User: The target is an ASCH domain-containing protein from Rhodococcus.

Target sequence: MTGSETSTAPTRESVTVVTIDHRHGTTVTAHRTEQGAERALHDHATTWWHELADDPGPIPDEPSAAIEEYFARHPSDFRTTEVVELLD

Starting nanobody, numbered sequentially along the chain: EVQLAESGGGLVEPGGSLRLSCAASGRGVRILRMGWGRQAPGKQRELVATISNSGDIKYVDSVKGRFTISRDNAKNTVYLQMNSLKPEDTAVYYCNALYLDAGGDFLLSWGQGTQVTVSS

In silico complex, binder last:
């Protein structure tokens, strides 16, 4: 009898570490999913969109587009993203 | 806590060169990435260059081809070789390190900075 319960791949423990440097301080957060990391970046971009210009224009509907435009246009904010495997 | 010690700043003529160094130290920490930022008078700080544990390197466009980041992993030391310096490179240069502390937290530390002045 061959079981159909065979795992196709071992679960990898990894997190995505997001660093955002902003005039109010630098934040470092860790996320289990890319979606969580994207949400953190998108929340920052939308919160501080007004810093891009006196009339900064509309925020793109697509979260990834909003993130890319925010960090490309902002005079000083920067972000980094690193996938870190939690291995001993 | 990671401590960062920068050195190598100074006054140099346009077209000249400087080499910055930054040594990172701390008990029970794992350095994941080191890099440099700079802040010119009246401007906000900007990223200049980074190098990760895996050796991935990034530069801001304005320094590509002129600046080179490198590291000595045995000493947790990062270097920034700055060639063909221009007046617009004048700034305080700050070292930074992204690290995992002993308690399992991901943290970013900045150094106190070293002044680079490019003037004729």
């Amino acid at each position: 009898m061959t079981g159909s319960e065979t795992s196709t791949a071992p679960t990898r423990e990894s997190v995505t570490v997001v660093t955002i440097d902003h005039r109010h301080g630098t934040t470092v957060t860790a996320h289990r999913t890319e979606q969580g990391a994207e949400r953190a970046l998108h929340d920052h971009a939308t919160t501080w969109w007004h810093e891009l210009a006196d009339d900064p224009g509309p925020i793109p509907d697509e979260p990834s587009a909003a993130i890319e435009e925010y960090f490309a246009r902002h005079p000083s904010d920067f972000r980094t993203t690193e996938v870190v495997e939690l291995l001993d | 806590e990671v401590q960062l010690a920068e050195s190598g700043g100074g006054l140099v003529e346009p077209g000249g060169s400087l080499r910055l160094s930054c040594a990172a130290s701390g008990r029970g920490v794992r350095i994941l990435r080191m890099g440099w930022g700079r802040q010119a008078p009246g401007k906000q700080r900007e990223l200049v260059a980074t190098i990760s544990n895996s050796g991935d390197i990034k530069y801001v466009d304005s320094v590509k081809g002129r600046f080179t980041i490198s590291r000595d992993n045995a000493k947790n030391t990062v270097y920034l070789q700055m060639n063909s310096l221009k007046p617009e490179d004048t700034a305080v240069y700050y070292c930074n390190a992204l690290y995992l502390d002993a308690g399992g937290d991901f943290l970013l530390s900045w150094g106190q900075g070293t002044q680079v002045t490019v003037s004729s």

All structures and binding effects here are computed, and would need experiments to confirm them.

What happens when the binder's Leu32 is changed to Arg?

Reply: The mutant ranks lower than the starting design, which stays as the parent. The edit puts a long, positively charged side chain in place of a hydrophobic one in CDR1. Neither design has a reliable modelled position on the target, so no particular contact can be blamed.

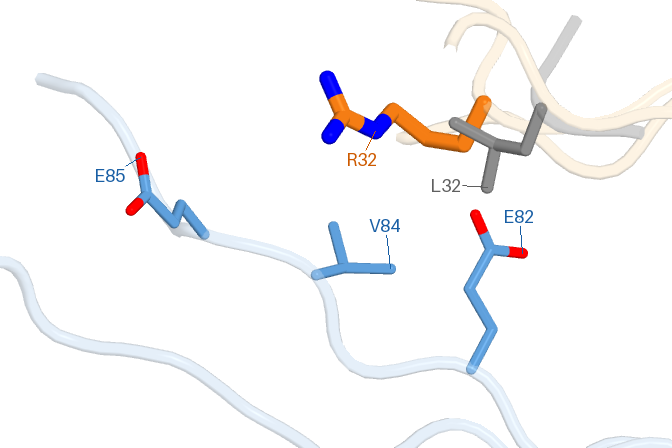
Leu32 to Arg, with the old side chain in gray, the new one in orange, and target residues Glu82, Val84 and Glu85 in blue. These views use one predicted model apiece and draw its polar contacts as dashes; the discussion ignores those that don't recur across predictions.

User: What about Leu32 to Phe, Leu98 to Phe and Leu107 to Lys together?

Reply: Predicted binding is weaker, so none is kept. CDR1 and CDR3 each gain an aromatic ring, and CDR3 also gains a positive charge. The pose remains uncertain, and the effects of the three edits cannot be separated.

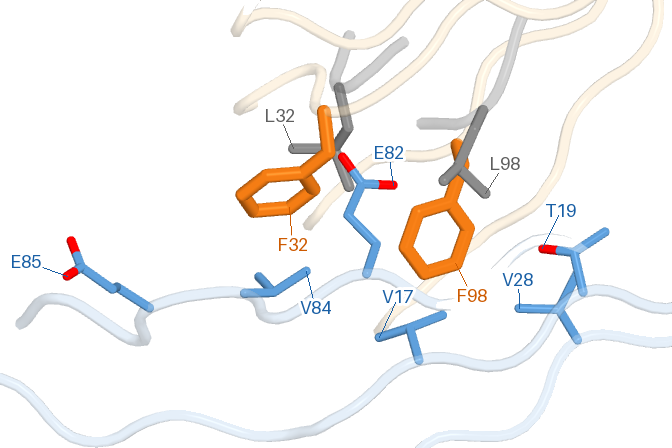
Leu98 to Phe and Leu32 to Phe, with target residues including Val17, Val28 and Val84.

User: And Leu32 to Lys?

Reply: This edit is predicted to be damaging and is dropped. Lysine and arginine both fare worse than leucine, which suggests that a long, positive side chain suits this position poorly, although there is no dependable pose to show why.

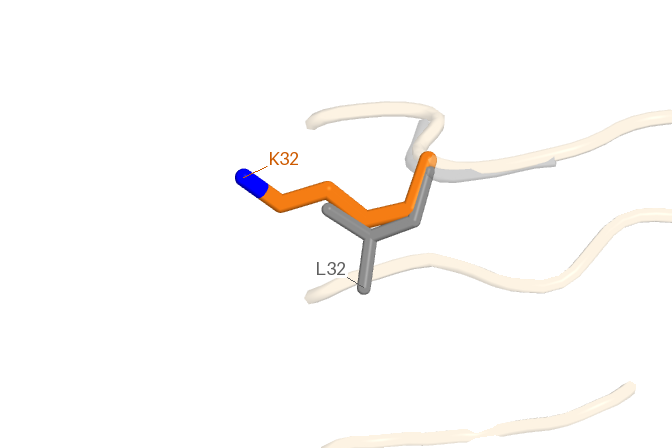
Leu32 to Lys, with the old binder laid onto the new pose.

User: How does Leu32 to Phe fare with Phe106 to Met and Leu107 to Tyr?

Reply: It ranks lower, and the parent stays. In CDR3, position 106 trades its ring for a flexible chain while its neighbor becomes aromatic. Both mutants carrying Phe32 rank lower, but neither isolates that edit or gives trustworthy contacts.

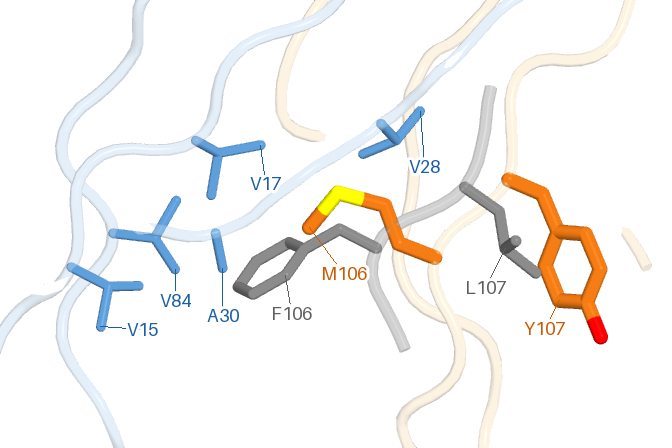
Phe106 to Met and Leu107 to Tyr, with target residues including Val15, Val17 and Ala30.

User: What does Phe106 to Gln do alone?

Reply: It is predicted to destabilize the complex and is not kept. A polar amide replaces a hydrophobic ring. Losing nonpolar surface may be the cost, but with the binder's placement unresolved, that is an inference from chemistry alone.

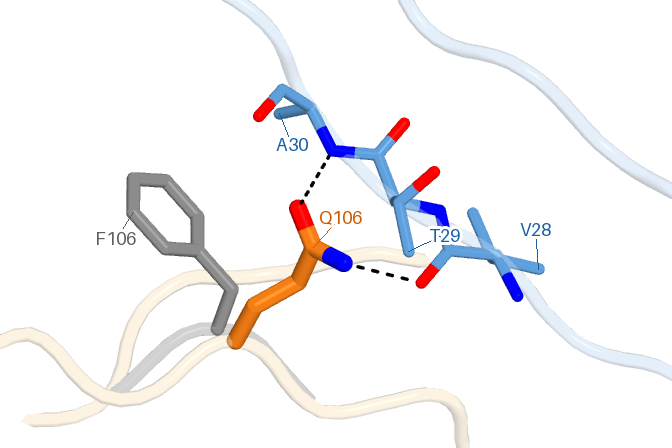
Phe106 to Gln, with the old binder laid onto the new pose beside target Val28, Thr29 and Ala30.

User: And Phe106 to Trp?

Reply: Predicted binding is again weaker, so Phe106 stays. Tryptophan is aromatic too, but bulkier. Taken with the glutamine result, this hints that both size and hydrophobicity matter here, though no reliable contacts confirm it.

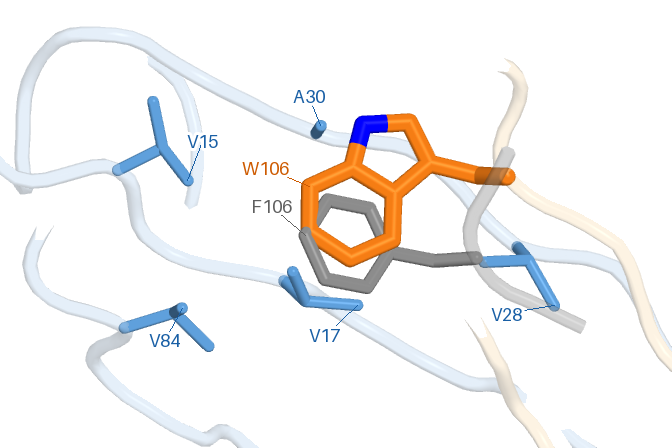
Phe106 to Trp, with target Val15, Val17, Val28, Ala30 and Val84.

User: What comes of Arg30 to Tyr, Leu32 to Met and Leu98 to Arg?

Reply: The combination ranks lower and is set aside. It removes a positive charge from CDR1, makes position 32 more flexible and puts a charge on a hydrophobic CDR3 position. The model cannot place this mutant with confidence, so the cause is unclear.

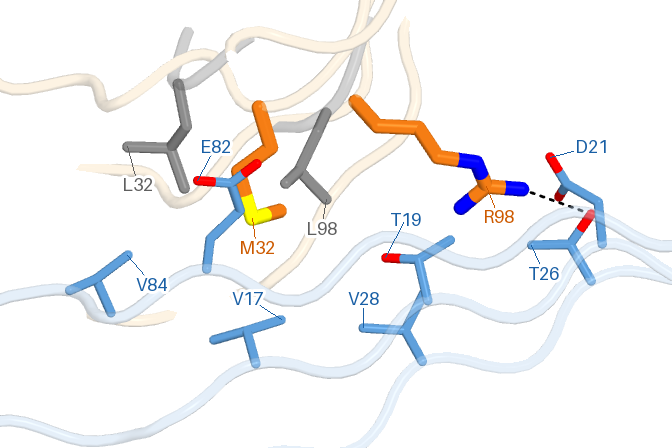
Leu98 to Arg and Leu32 to Met, with target residues including Asp21, Val28, Glu82 and Val84.

User: What about just Leu98 to Tyr?

Reply: That is predicted to be damaging, and Leu98 is retained. Tyrosine brings a larger, rigid ring and a hydroxyl group. Either might be harder to accommodate than leucine, but the pose is too uncertain to tell.

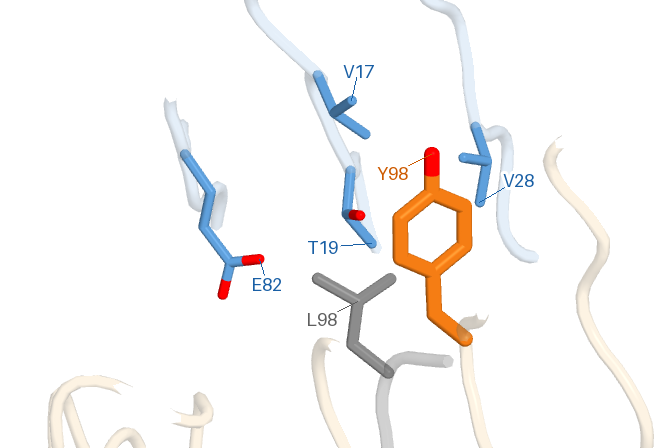
Leu98 to Tyr, with target Val17, Thr19, Val28 and Glu82.

User: How does Asp105 to Arg do?

Reply: It ranks higher and becomes the parent. The previous design has no reliable pose, and in the mutant, Arg105 in CDR3 makes no lasting contact with the target, so contacts do not explain the gain. Reversing the charge might suit the target's overall acidity or alter the loop's shape.

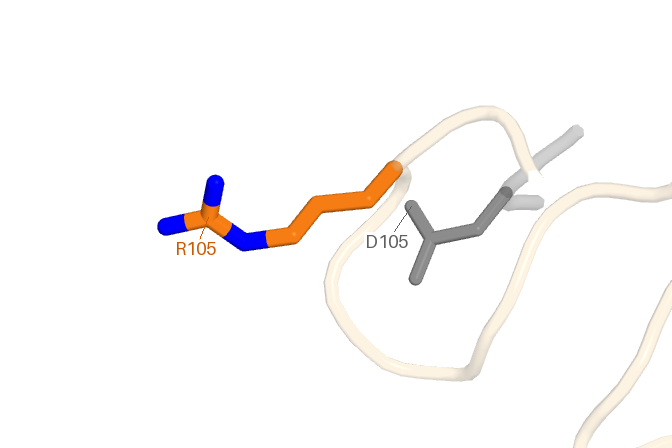
Close-up of the binder's Asp105 to Arg edit.

User: On that parent, what about Asn53 to Asp, Ala102 to Glu and Leu108 to Phe?

Reply: Predicted binding is much stronger, and all three edits are carried forward. Asn53 in CDR2 only grazes target Leu87, and Asp53 has no consistent partner. Position 102 in CDR3 has none before or after. Phe108, also in CDR3, rests against target Thr19, as leucine does in the previous parent.

Elsewhere, the binder's Leu32 now meets target Val84, and its framework Leu47 meets target Phe78. The larger ring at 108 may help seat the binder on the target's strands, but this mutant cannot assign the gain to one edit.

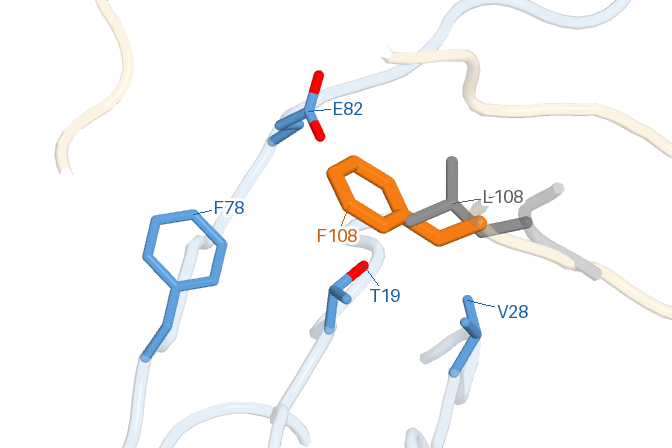
Leu108 to Phe, with target Thr19, Val28, Phe78 and Glu82.

User: What happens with Phe108 to Thr?

Reply: The mutant ranks far lower and is discarded. Where phenylalanine lies against target Thr19, threonine touches target Val28 instead, and the binder shifts. Its Leu47 loses target Phe78, which its Arg45 now contacts. A small, polar side chain probably cannot fill the space that supports the parent's orientation.

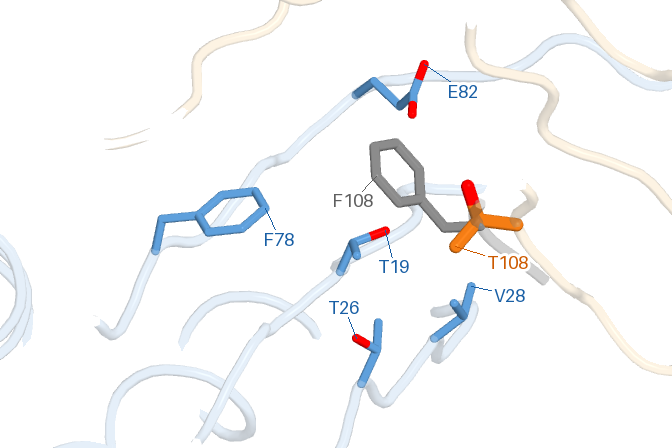
Phe108 to Thr, with target residues including Thr19, Val28 and Phe78.

User: And Arg33 to Asn, Asp53 to Ile and Leu98 to Asn together?

Reply: They are predicted to destabilize the complex greatly, so the parent is unchanged. Arg33 in CDR1 forms a salt bridge with target Glu82. Asn33 instead hydrogen-bonds to that glutamate and to the backbone of target Val83, and leans on target Val84. Ile53 brushes target Glu85 and Leu87, where Asp53 has no steady contact.

Leu98 sits against target Val17 and Val28, whereas Asn98 leaves them to hydrogen-bond with target Glu82 and touch Val84. The pose moves as well. The new hydrogen bonds apparently do not repay the lost salt bridge and hydrophobic packing, though each edit's share is unknown.

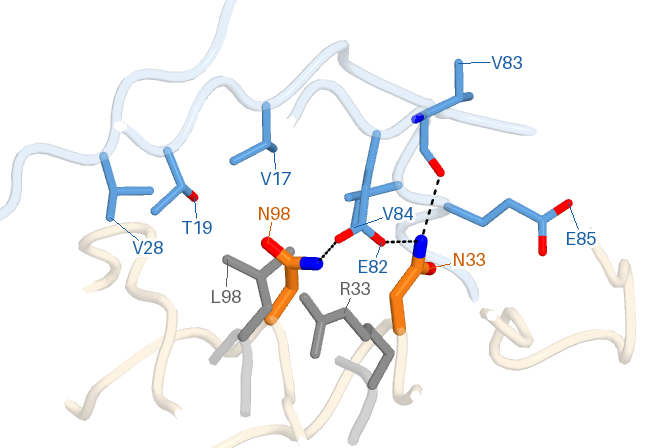
Leu98 to Asn and Arg33 to Asn, with target residues including Val17, Val28, Glu82 and Val84.

User: What does Phe108 to Met give?

Reply: Much weaker predicted binding, so Phe108 stays. Both side chains contact target Thr19, so a change of partner does not explain the drop. Methionine is hydrophobic but flexible, and may be a poor substitute for the broad, rigid face of a ring.

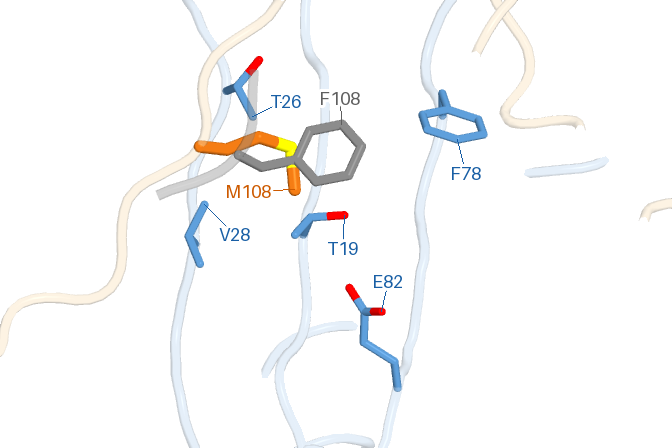
Phe108 to Met, with target residues including Thr19, Thr26 and Val28.

User: How about Leu100 to Ser?

Reply: This edit is predicted to be advantageous and joins the parent. Neither residue at this CDR3 position engages the target steadily, so the reason is not visible in the contacts. A small, polar side chain may suit solvent exposure or the loop's conformation better.

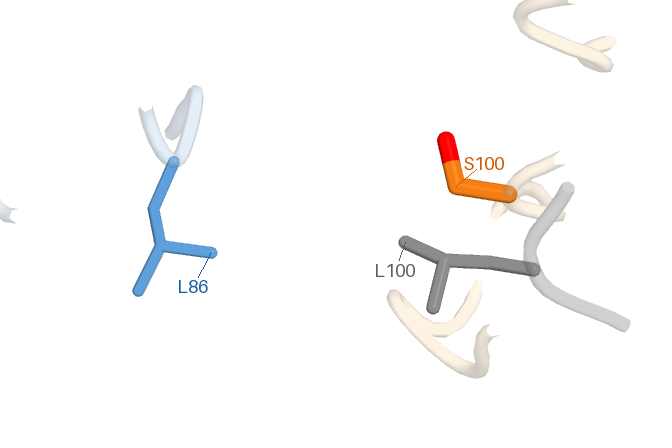
Leu100 to Ser, with target Leu86.

User: What about combining Leu32 to Met, Phe106 to Met and Phe108 to Ser?

Reply: The set is predicted to be severely damaging and is dropped. In the parent, Leu32 touches target Val84, Phe106 nestles among target Val15, Val17, Ala30 and Val84, and Phe108 covers target Thr19 and Thr26. The mutant no longer has a dependable pose. Removing both rings plausibly undermines this packing, but no single edit can be blamed.

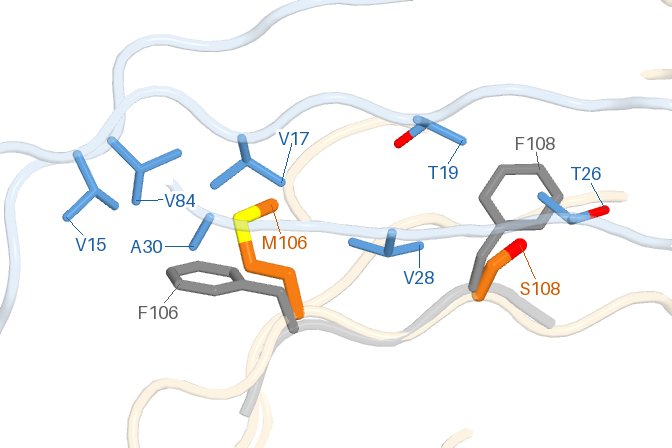
Phe106 to Met and Phe108 to Ser, with the mutant laid onto the parent's pose near target residues including Val15, Val17, Thr19 and Thr26.

User: And Phe108 to Val?

Reply: It ranks lower, and the parent stands. Valine keeps the contact with target Thr26 and adds Val28, but gives up Thr19, which the binder's Leu98 now touches. Like threonine and methionine, it seems unable to reproduce the fit of the ring.

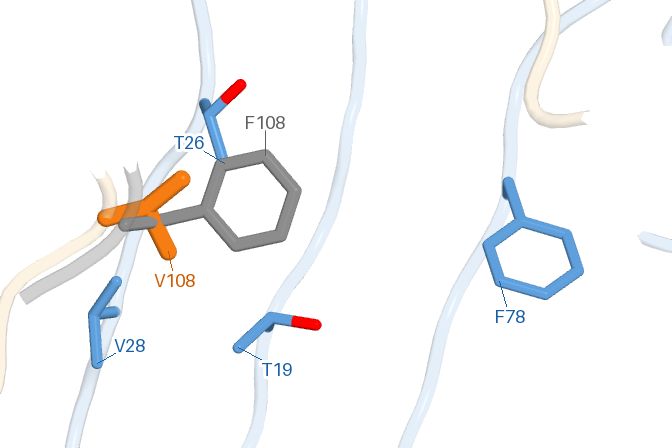
Phe108 to Val, with target Thr19, Thr26, Val28 and Phe78.

User: Which design is best overall?

Reply: It is the one carrying Asn53 to Asp, Leu100 to Ser, Ala102 to Glu, Asp105 to Arg and Leu108 to Phe. It ranks far higher than the start, and its interface is predicted with moderate confidence.

Final sequence: EVQLAESGGGLVEPGGSLRLSCAASGRGVRILRMGWGRQAPGKQRELVATISDSGDIKYVDSVKGRFTISRDNAKNTVYLQMNSLKPEDTAVYYCNALYSDEGGRFLFSWGQGTQVTVSS

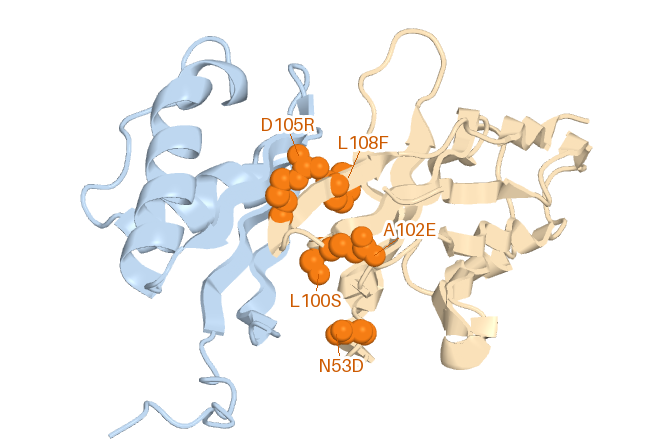
The whole final complex, with the target in pale blue, the binder in pale orange and the side chains that differ from the start as orange spheres.

User: What does this target want from a binder?

Reply: The predictions favor hydrophobic packing across its strands. The binder's Phe106 covers the patch around target Val15 and Val17, Leu98 meets target Val17 and Val28, and Leu32 meets target Val84. The clearest preference is for phenylalanine at 108, against target Thr19 and Thr26.

Polar contacts accompany this packing. The binder's Arg33 and Arg45 form salt bridges with target Glu82 and Asp21 respectively, and its Arg30 hydrogen-bonds to the backbone of target Glu85. In the framework, Leu47 and Trp110 lie against target Phe78, while Gln44 hydrogen-bonds to target Ser76. None of these is tested by a single edit.

Away from direct contact, the predictions favor Ser100 and Arg105, while Asp53 and Glu102 are supported only as part of a group. They argue against a positive charge at 32, tyrosine at 98, glutamine or tryptophan at 106, and smaller or more flexible replacements for the ring at 108.